The target was a flavodoxin domain-containing protein from Eubacteriales.

Target sequence: MEKTLVIYKSNTGFAEKYAKWLSEELNCDLLNYENRNTINWSDYEAVIYGGGIYAGSINGIDWLKSKLPELKNKKVVVYATGAMPADAPETKEAMEKNFTEAEAAQVKSFFLHSGLCYEKMAFKHKLMMKMFCKMLKTKNPQTYQILRLSFDHTSKEALKPLLAYINGNEQRG

Starting binder sequence: SDDDLEGFDLVIVLMFGRFMEEHGYTADDLLDEMVDDEDLEGMTRDEIRDLIEDIMNQVRRVYRRSLRRRR

Predicted structure:
């Protein structure tokens, strides 16, 4: 019987990549968000939900929040993926905004560095990036070089704090 | 919806918004560089300017909203 469930909602694949690595490391069940209505919560002691941190909120997070009353006696983890490094002030603020104080007492959250995939971007997003890069080229060439091409900074090492939390004292102590 | 950039990385949108505010960029600053872009083929100069301005305004709205939630 699997004790952990990983659920992901991924637009460009980065949140899914982390979810697959988590399921391998934990030898646990893995579920795409589109199948979220098949879940039997009684099968699981821990739930990990992952999505990109987007304008507005973590991808699909309102659904998970609606389920928190059913998850009171379980370990609940959320991870958010984002293209920029975790130490950016905007990242910390955005992570905090997704949860009320009560929700934050129930949910442990992590930020995981990801990337940009121009090949999978919607037209408007790609155009916005072209506009930003044209401005950056002369005014901030260092940032321009980072953003001008697709990149992938996902890593299994980024999962270590999340894995330590899932496998740590909380399950036995 | 005010969040037409929904589904895109928040931190990059905020970086772009702050950058535009700090440097005072307008749609006209980008227009000449964008008119020949292959993804805009078939659009008139006026249509391209309107699209650029629309995107810039969406970025500004996301950025300004982020400043207000700090209260």
């Amino acid at each position: 019987m699997e004790k952990t469930l990983v659920i992901y909602k991924s637009n460009t694949g980065f949140a899914e990549k982390y979810a697959k690595w988590l399921s391998e490391e934990l030898n646990c069940d893995l579920l795409n968000y589109e199948n979220r209505n098949t879940i039997n919560w009684s099968d699981y002691e821990a739930v990990i939900y992952g999505g990109g941190i987007y304008a507005g909120s973590i991808n699909g997070i309102d659904w998970l929040k609606s389920k928190l009353p059913e998850l009171k006696n379980k370990k609940v983890v959320v991870y958010a993926t984002g293209a920029m490094p975790a130490d950016a002030p905007e990242t910390k603020e955005a992570m905090e905004k997704n949860f009320t104080e009560a929700e934050a007492a129930q949910v442990k959250s992590f930020f995981l560095h990801s990337g940009l995939c121009y090949e999978k971007m919607a037209f408007k997003h790609k155009l916005m990036m072209k506009m930003f890069c044209k401005m950056l080229k002369t005014k901030n060439p260092q940032t321009y070089q980072i953003l001008r091409l697709s990149f992938d900074h996902t890593s299994k090492e980024a999962l270590k704090p999340l894995l330590a939390y899932i496998n740590g004292n909380e399950q036995r102590g | 919806s005010d969040d037409d950039l929904e589904g895109f990385d928040l931190v990059i949108v905020l970086m772009f918004g702050r950058f535009m505010e700090e440097h005072g960029y307008t749609a006209d600053d980008l227009l000449d560089e964008m008119v020949d872009d292959e993804d805009l083929e078939g659009m008139t100069r006026d249509e391209i300017r309107d699209l650029i301005e629309d995107i810039m305004n969406q970025v500004r709205r996301v950025y300004r909203r982020s400043l207000r939630r700090r209260r």

All structures and changes in binding described here were computed, not measured.

The first candidate, with the binder swaps Asp9Phe/Phe16Ile/Arg18Ala/Leu30Ile, was expected to be a much weaker binder than the starting design, which remained the baseline. Asp9 had hydrogen-bonded to the backbone of target Ala83, and Arg18 had formed a salt bridge with target Glu90. Neither replacement could do the same. The smaller Ile16 also lost target Met131 and Met135, so several losses probably added up.

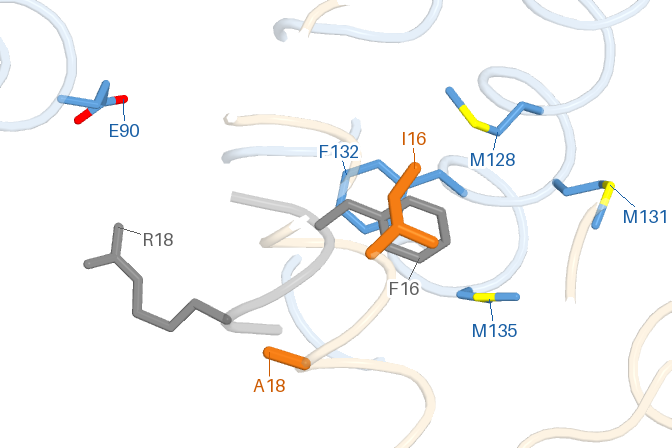
Phe16Ile and Arg18Ala near target Glu90, Met131 and Met135, with old side chains in gray, new ones in orange and target residues in blue. Each close-up shows one of several predicted models, with close polar atoms joined by dashes; the text counts only contacts that most of the models share.

Phe16Met/Leu51Ile/Ile52Met/Arg70Leu was expected to bind about as well as the baseline and was not kept. In the binder's first helix, Met16 retained three of phenylalanine's partners, target Met128, Phe132 and Met135. Ile51 lost target Phe123, and Leu70 gave up a salt bridge to target Glu93, suggesting that these contacts were dispensable.

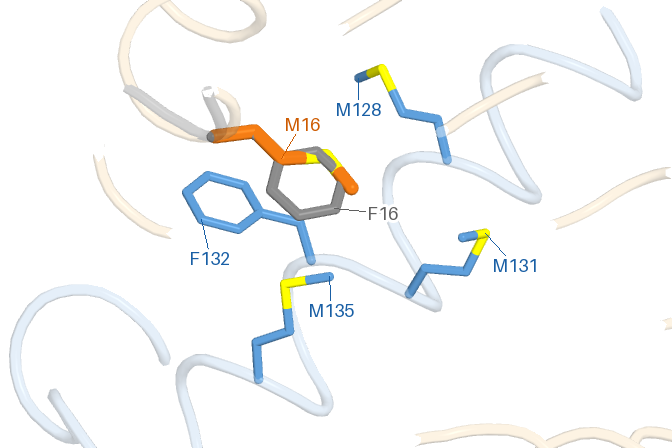
Phe16Met beside target Met128, Met131, Phe132 and Met135.

A much weaker binder was expected from Asp9Val/Phe16Leu/Leu40Phe/Gln58Ile. Leu16 reached the same target residues that methionine had, and Phe40 kept leucine's partners. Suspicion therefore fell on Val9, a nonpolar loop residue that lost the hydrogen bond to target Ala83. Next door, the backbone bond between binder Leu10 and target Ile53 disappeared too.

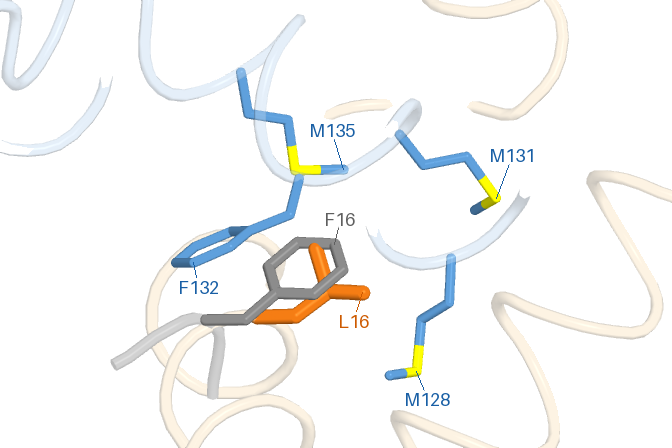
Phe16Leu among target Met128, Met131, Phe132 and Met135.

With Phe8Asp/Ile12Tyr, the candidate was expected to be a weaker binder. Phe8 had rested against target Leu116, Met121, His125, Met128 and Met129, a largely nonpolar surface poorly suited to a small, charged aspartate. Tyr12 reached target Ala83 and Leu147 but left Met84 and Phe132. The binder's hydrogen bonds to target Ala83 and Ile53 were also lost.

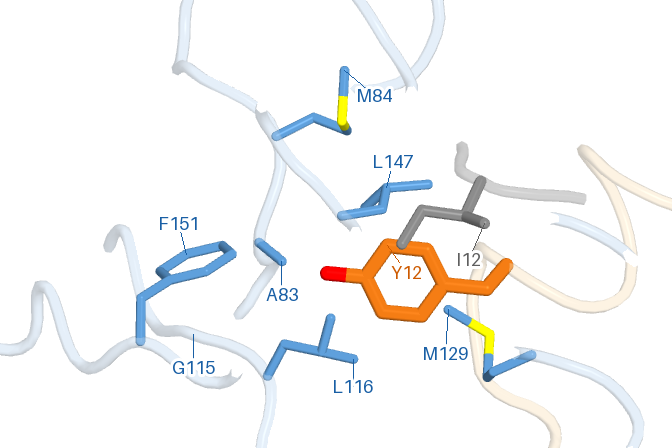
Ile12Tyr near target Ala83, Met84, Leu116, Met129 and Leu147.

Leu5Tyr/Ile12Met/Glu33Asp/Arg70His was also expected to be a weaker binder. Tyr5 found no lasting partner where leucine had touched target Lys124 and Met128. Met12 reached target Leu147 but lost Met84, Leu116 and Phe132, hinting that compact, branched isoleucine fitted this hydrophobic site better.

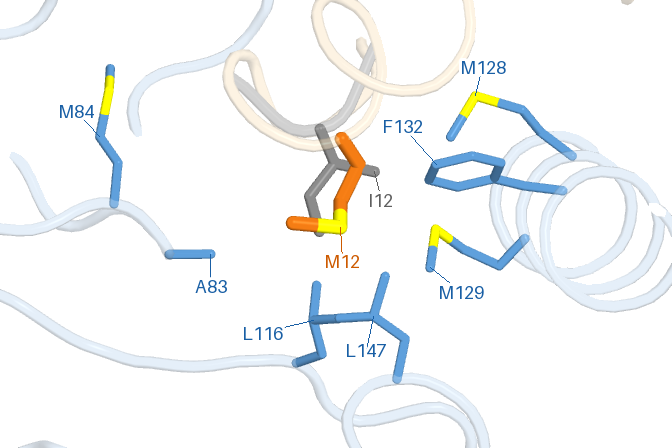
Ile12Met with target Met84, Leu116, Met129, Phe132 and Leu147.

The pair Asp4Glu/Phe16Met was expected to make a stronger binder, and it became the baseline. Asp4 had lacked a stable contact, whereas the longer Glu4 made a hydrogen bond, involving backbone, with target His125. Met16 this time kept all four of phenylalanine's partners, including target Met131. The new bond and methionine's adaptable shape may both have helped, but neither swap was tested alone.

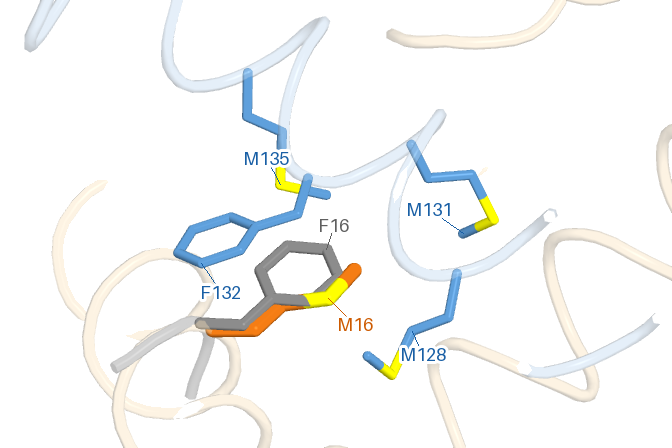
Phe16Met against target Met128, Met131, Phe132 and Met135.

On this baseline, Phe8Ile/Val13Leu was expected to give a weaker binder. Ile8 preserved a backbone hydrogen bond to target Ala55 but no longer reached Met121 or Met129. Leu13 added a contact with target Ala55, which apparently did not make up for the missing aromatic ring.

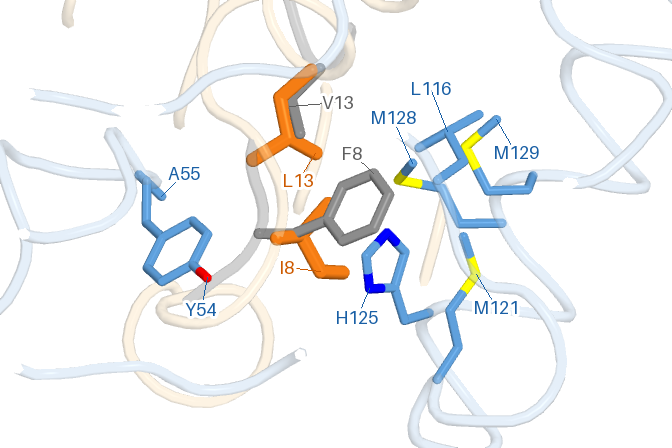
Phe8Ile and Val13Leu near target Ala55, Met121, His125, Met128 and Met129.

For Phe8Asp/Val11Tyr/Phe19Leu/Arg70Gly, the expectation was a much weaker binder. Asp8 left the nonpolar patch and hydrogen-bonded to target Ser10, Asn11 and Thr12, while Tyr11 bonded to the backbones of target Ile53 and Met84. Leu19 lost target Leu136, and Gly70 made no lasting contact. The new polar bonds seemed a poor exchange for hydrophobic packing.

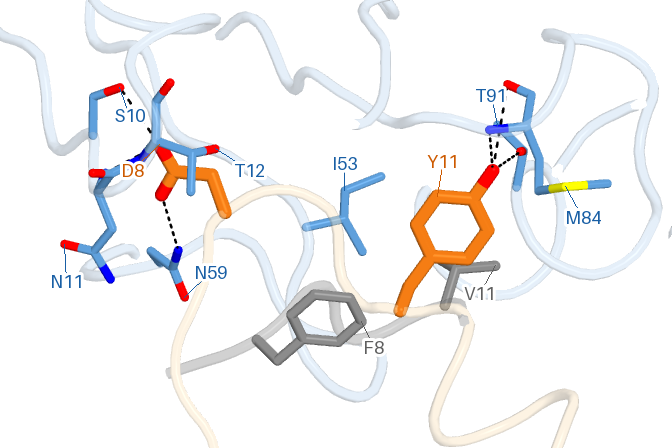
Phe8Asp and Val11Tyr near target Ser10, Asn11, Thr12, Ile53 and Met84, with the old binder laid onto the new pose.

The candidate carrying Phe8Met/Leu51Ile was expected to be a weaker binder. Met8 kept target His125, Met128 and Met129 but lost Met121 and the backbone bond to Ala55. Because Leu51Ile had already appeared in a neutral candidate, position 8 was the likelier cause, and hydrophobicity alone seemed insufficient there.

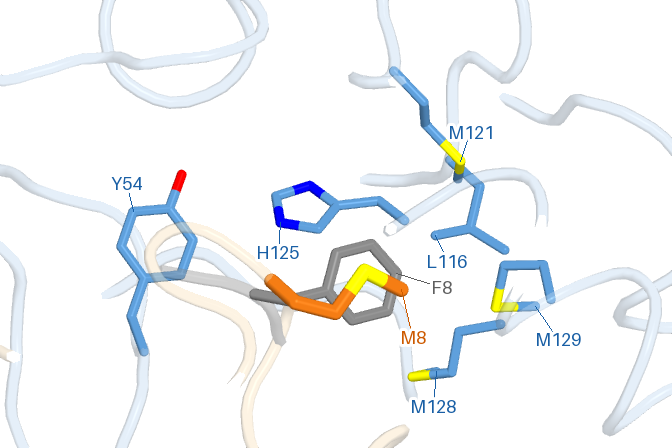
Phe8Met beside target Met121, His125, Met128 and Met129.

Glu4Leu/Phe19Tyr was expected to yield a weaker binder as well. Leu4 kept the backbone-mediated bond to target His125 but put an uncharged side chain beside target Lys124, which lost its salt bridge with binder Asp54. Tyr19 gained a hydrogen bond to target Asn140 while losing Met135. Either change could have been responsible.

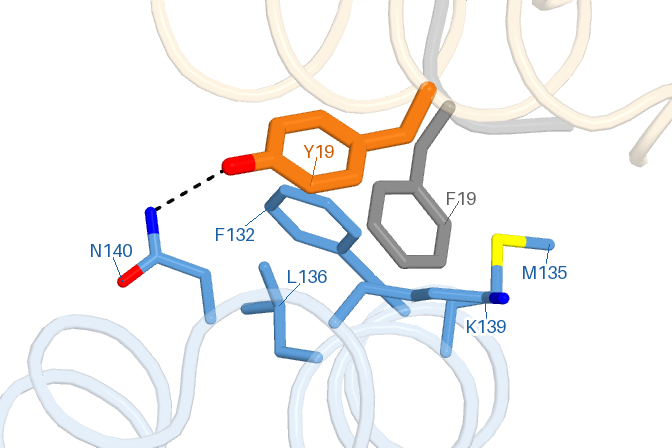
Phe19Tyr with target Phe132, Met135, Leu136, Lys139 and Asn140.

Leu10Met/Arg70Tyr produced what was expected to be a much weaker binder. At the start of the first helix, Met10 kept the backbone bond to target Ile53 and the contact with Tyr54, but lost Ala55 and Ala94. Tyr70 gave up the salt bridge to target Glu93, a loss tolerated earlier. That pointed toward position 10, although the contacts did not fully explain so large a drop.

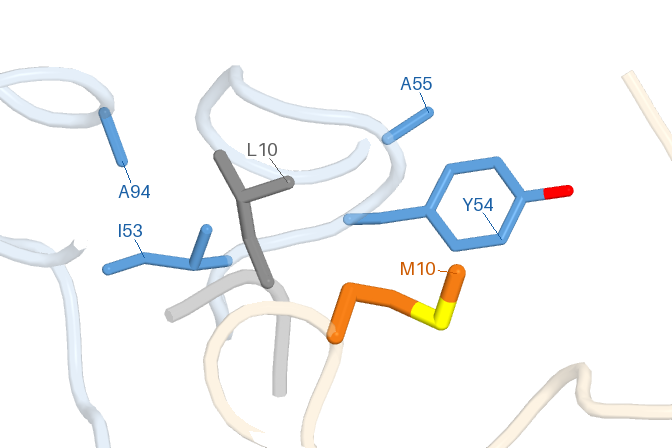
Leu10Met near target Ile53, Tyr54, Ala55 and Ala94.

The combination Phe8Asp/Met15Tyr/Asp37Tyr/Asp39Trp was expected to be a much weaker binder. Asp8 again abandoned the hydrophobic patch and only grazed the target. In a later binder loop, aromatic rings at 37 and 39 touched target lysines but could not replace the salt bridges to Lys126 and Lys130. A new hydrogen bond from Tyr15 to target Asn140 evidently did not compensate.

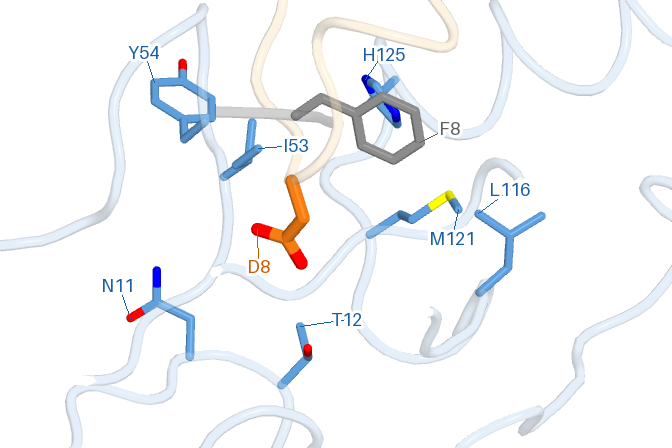
Phe8Asp near target Asn11, Thr12, Ile53, Met121 and His125.

Glu6Asp/Leu10His/Leu14Val/Arg70Leu was expected to be a stronger binder and became the new baseline. His10 lost target Ala94 but kept the backbone bond to Ile53, lay along target residues 53 to 56 and added a hydrogen bond to the backbone of Gly56. Asp6 surrendered glutamate's bonds to target Ala55 and Gly56, while Val14 and Leu70 made little contact. Histidine's flat, polar ring plausibly suited this exposed backbone, though its contribution was not isolated.

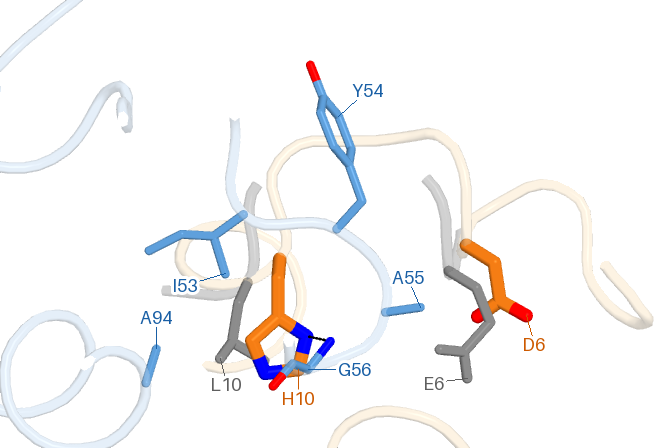
Leu10His and Glu6Asp beside target Ile53, Tyr54, Ala55 and Gly56.

No real change in binding was expected from Leu40Val/Leu51Ile, and the baseline stood. Both leucines had touched target Phe123 and Leu127. Afterward Val40 touched only Leu127 and Ile51 only Phe123, so the pair still covered both, perhaps explaining the tolerance.

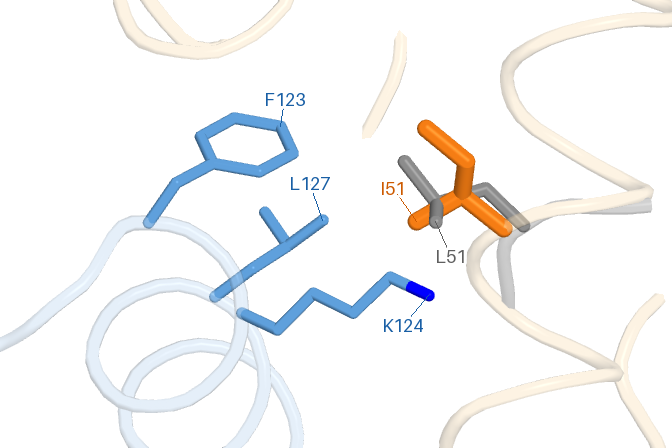
Leu51Ile near target Phe123, Lys124 and Leu127.

With Asp9Asn/Leu30Phe, a much weaker binder was expected. Asn9 was similar in size to aspartate, yet it lost the hydrogen bond to target Ala83, suggesting that the charged carboxylate mattered. In the second helix, Phe30 kept target Met131 and Met135 and added Lys134, but binder Glu33 and Met34 stopped packing against that lysine. The bulkier ring may therefore have shared the blame.

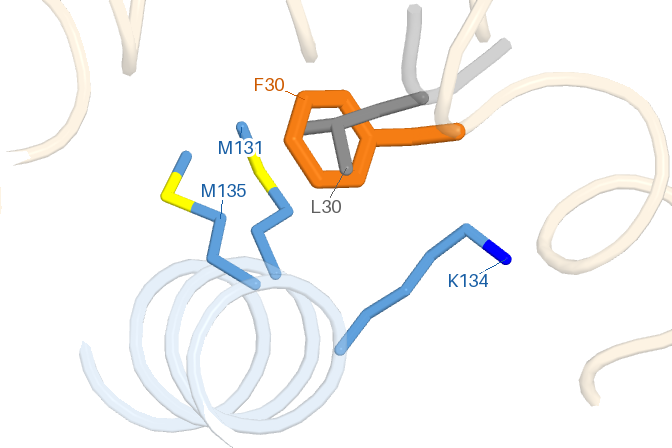
Leu30Phe against target Met131, Lys134 and Met135.

Leu30Met/Glu33Tyr was expected to be an equally strong binder, more or less, and was not adopted. Met30 still touched target Met131 and Met135, and Tyr33 lay against target Lys134 as glutamate had. These positions seemed to accept different side chains that preserved the packing.

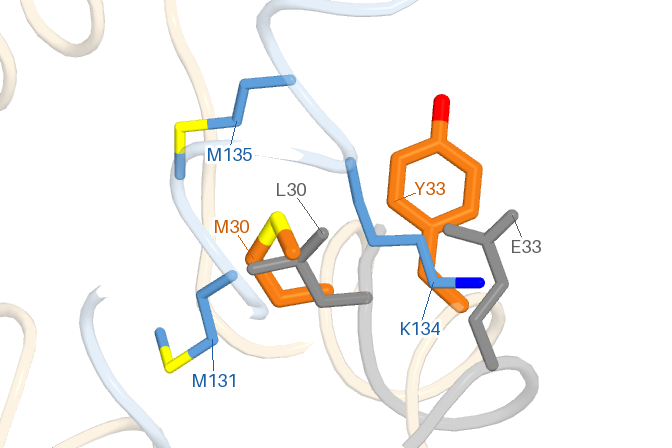
Leu30Met and Glu33Tyr with target Met131, Lys134 and Met135.

The best design overall carried Asp4Glu/Glu6Asp/Leu10His/Leu14Val/Phe16Met/Arg70Leu and was expected to be a stronger binder than the starting design.

Final binder sequence: SDDELDGFDHVIVVMMGRFMEEHGYTADDLLDEMVDDEDLEGMTRDEIRDLIEDIMNQVRRVYRRSLRRLR

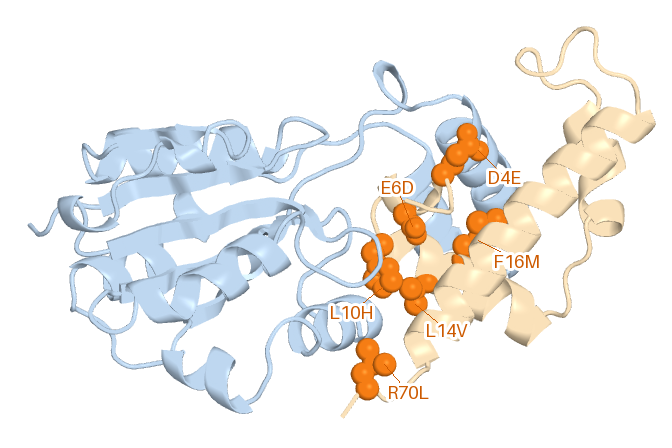
The whole final complex, with the target in pale blue, the binder in pale orange and side chains that differ from the start as orange spheres.

The predictions favored a hydrophobic face against the target's methionine-rich helix, bordered by precise polar contacts. Binder Phe8, Ile12, Met15, Met16 and Phe19 formed the center, covering target Met84, Leu116, Met121, Met128, Met129, Met131, Phe132 and Met135. Phenylalanine was preferred at 8, branched isoleucine at 12, and methionine or phenylalanine at 16. At the border, the favored residues were Asp9 for the backbone of target Ala83, His10 for target residues 53 to 56, Glu4 for target Lys124 and His125, Arg18 for target Glu90, and aspartates at 37 and 39 for target Lys130. Positions 40 and 51 accepted smaller or differently branched aliphatic residues, 30 accepted methionine, 33 accepted tyrosine, and 70 did not need its charge.

Because swaps always came in groups, these preferences remain inferences. The clearest changes to avoid were replacing Phe8 or Asp9, since every candidate that did so was predicted to bind more weakly. The predictions also disfavored candidates with longer side chains at 12, methionine at 10, or new hydrogen bonds gained at the expense of the central hydrophobic packing.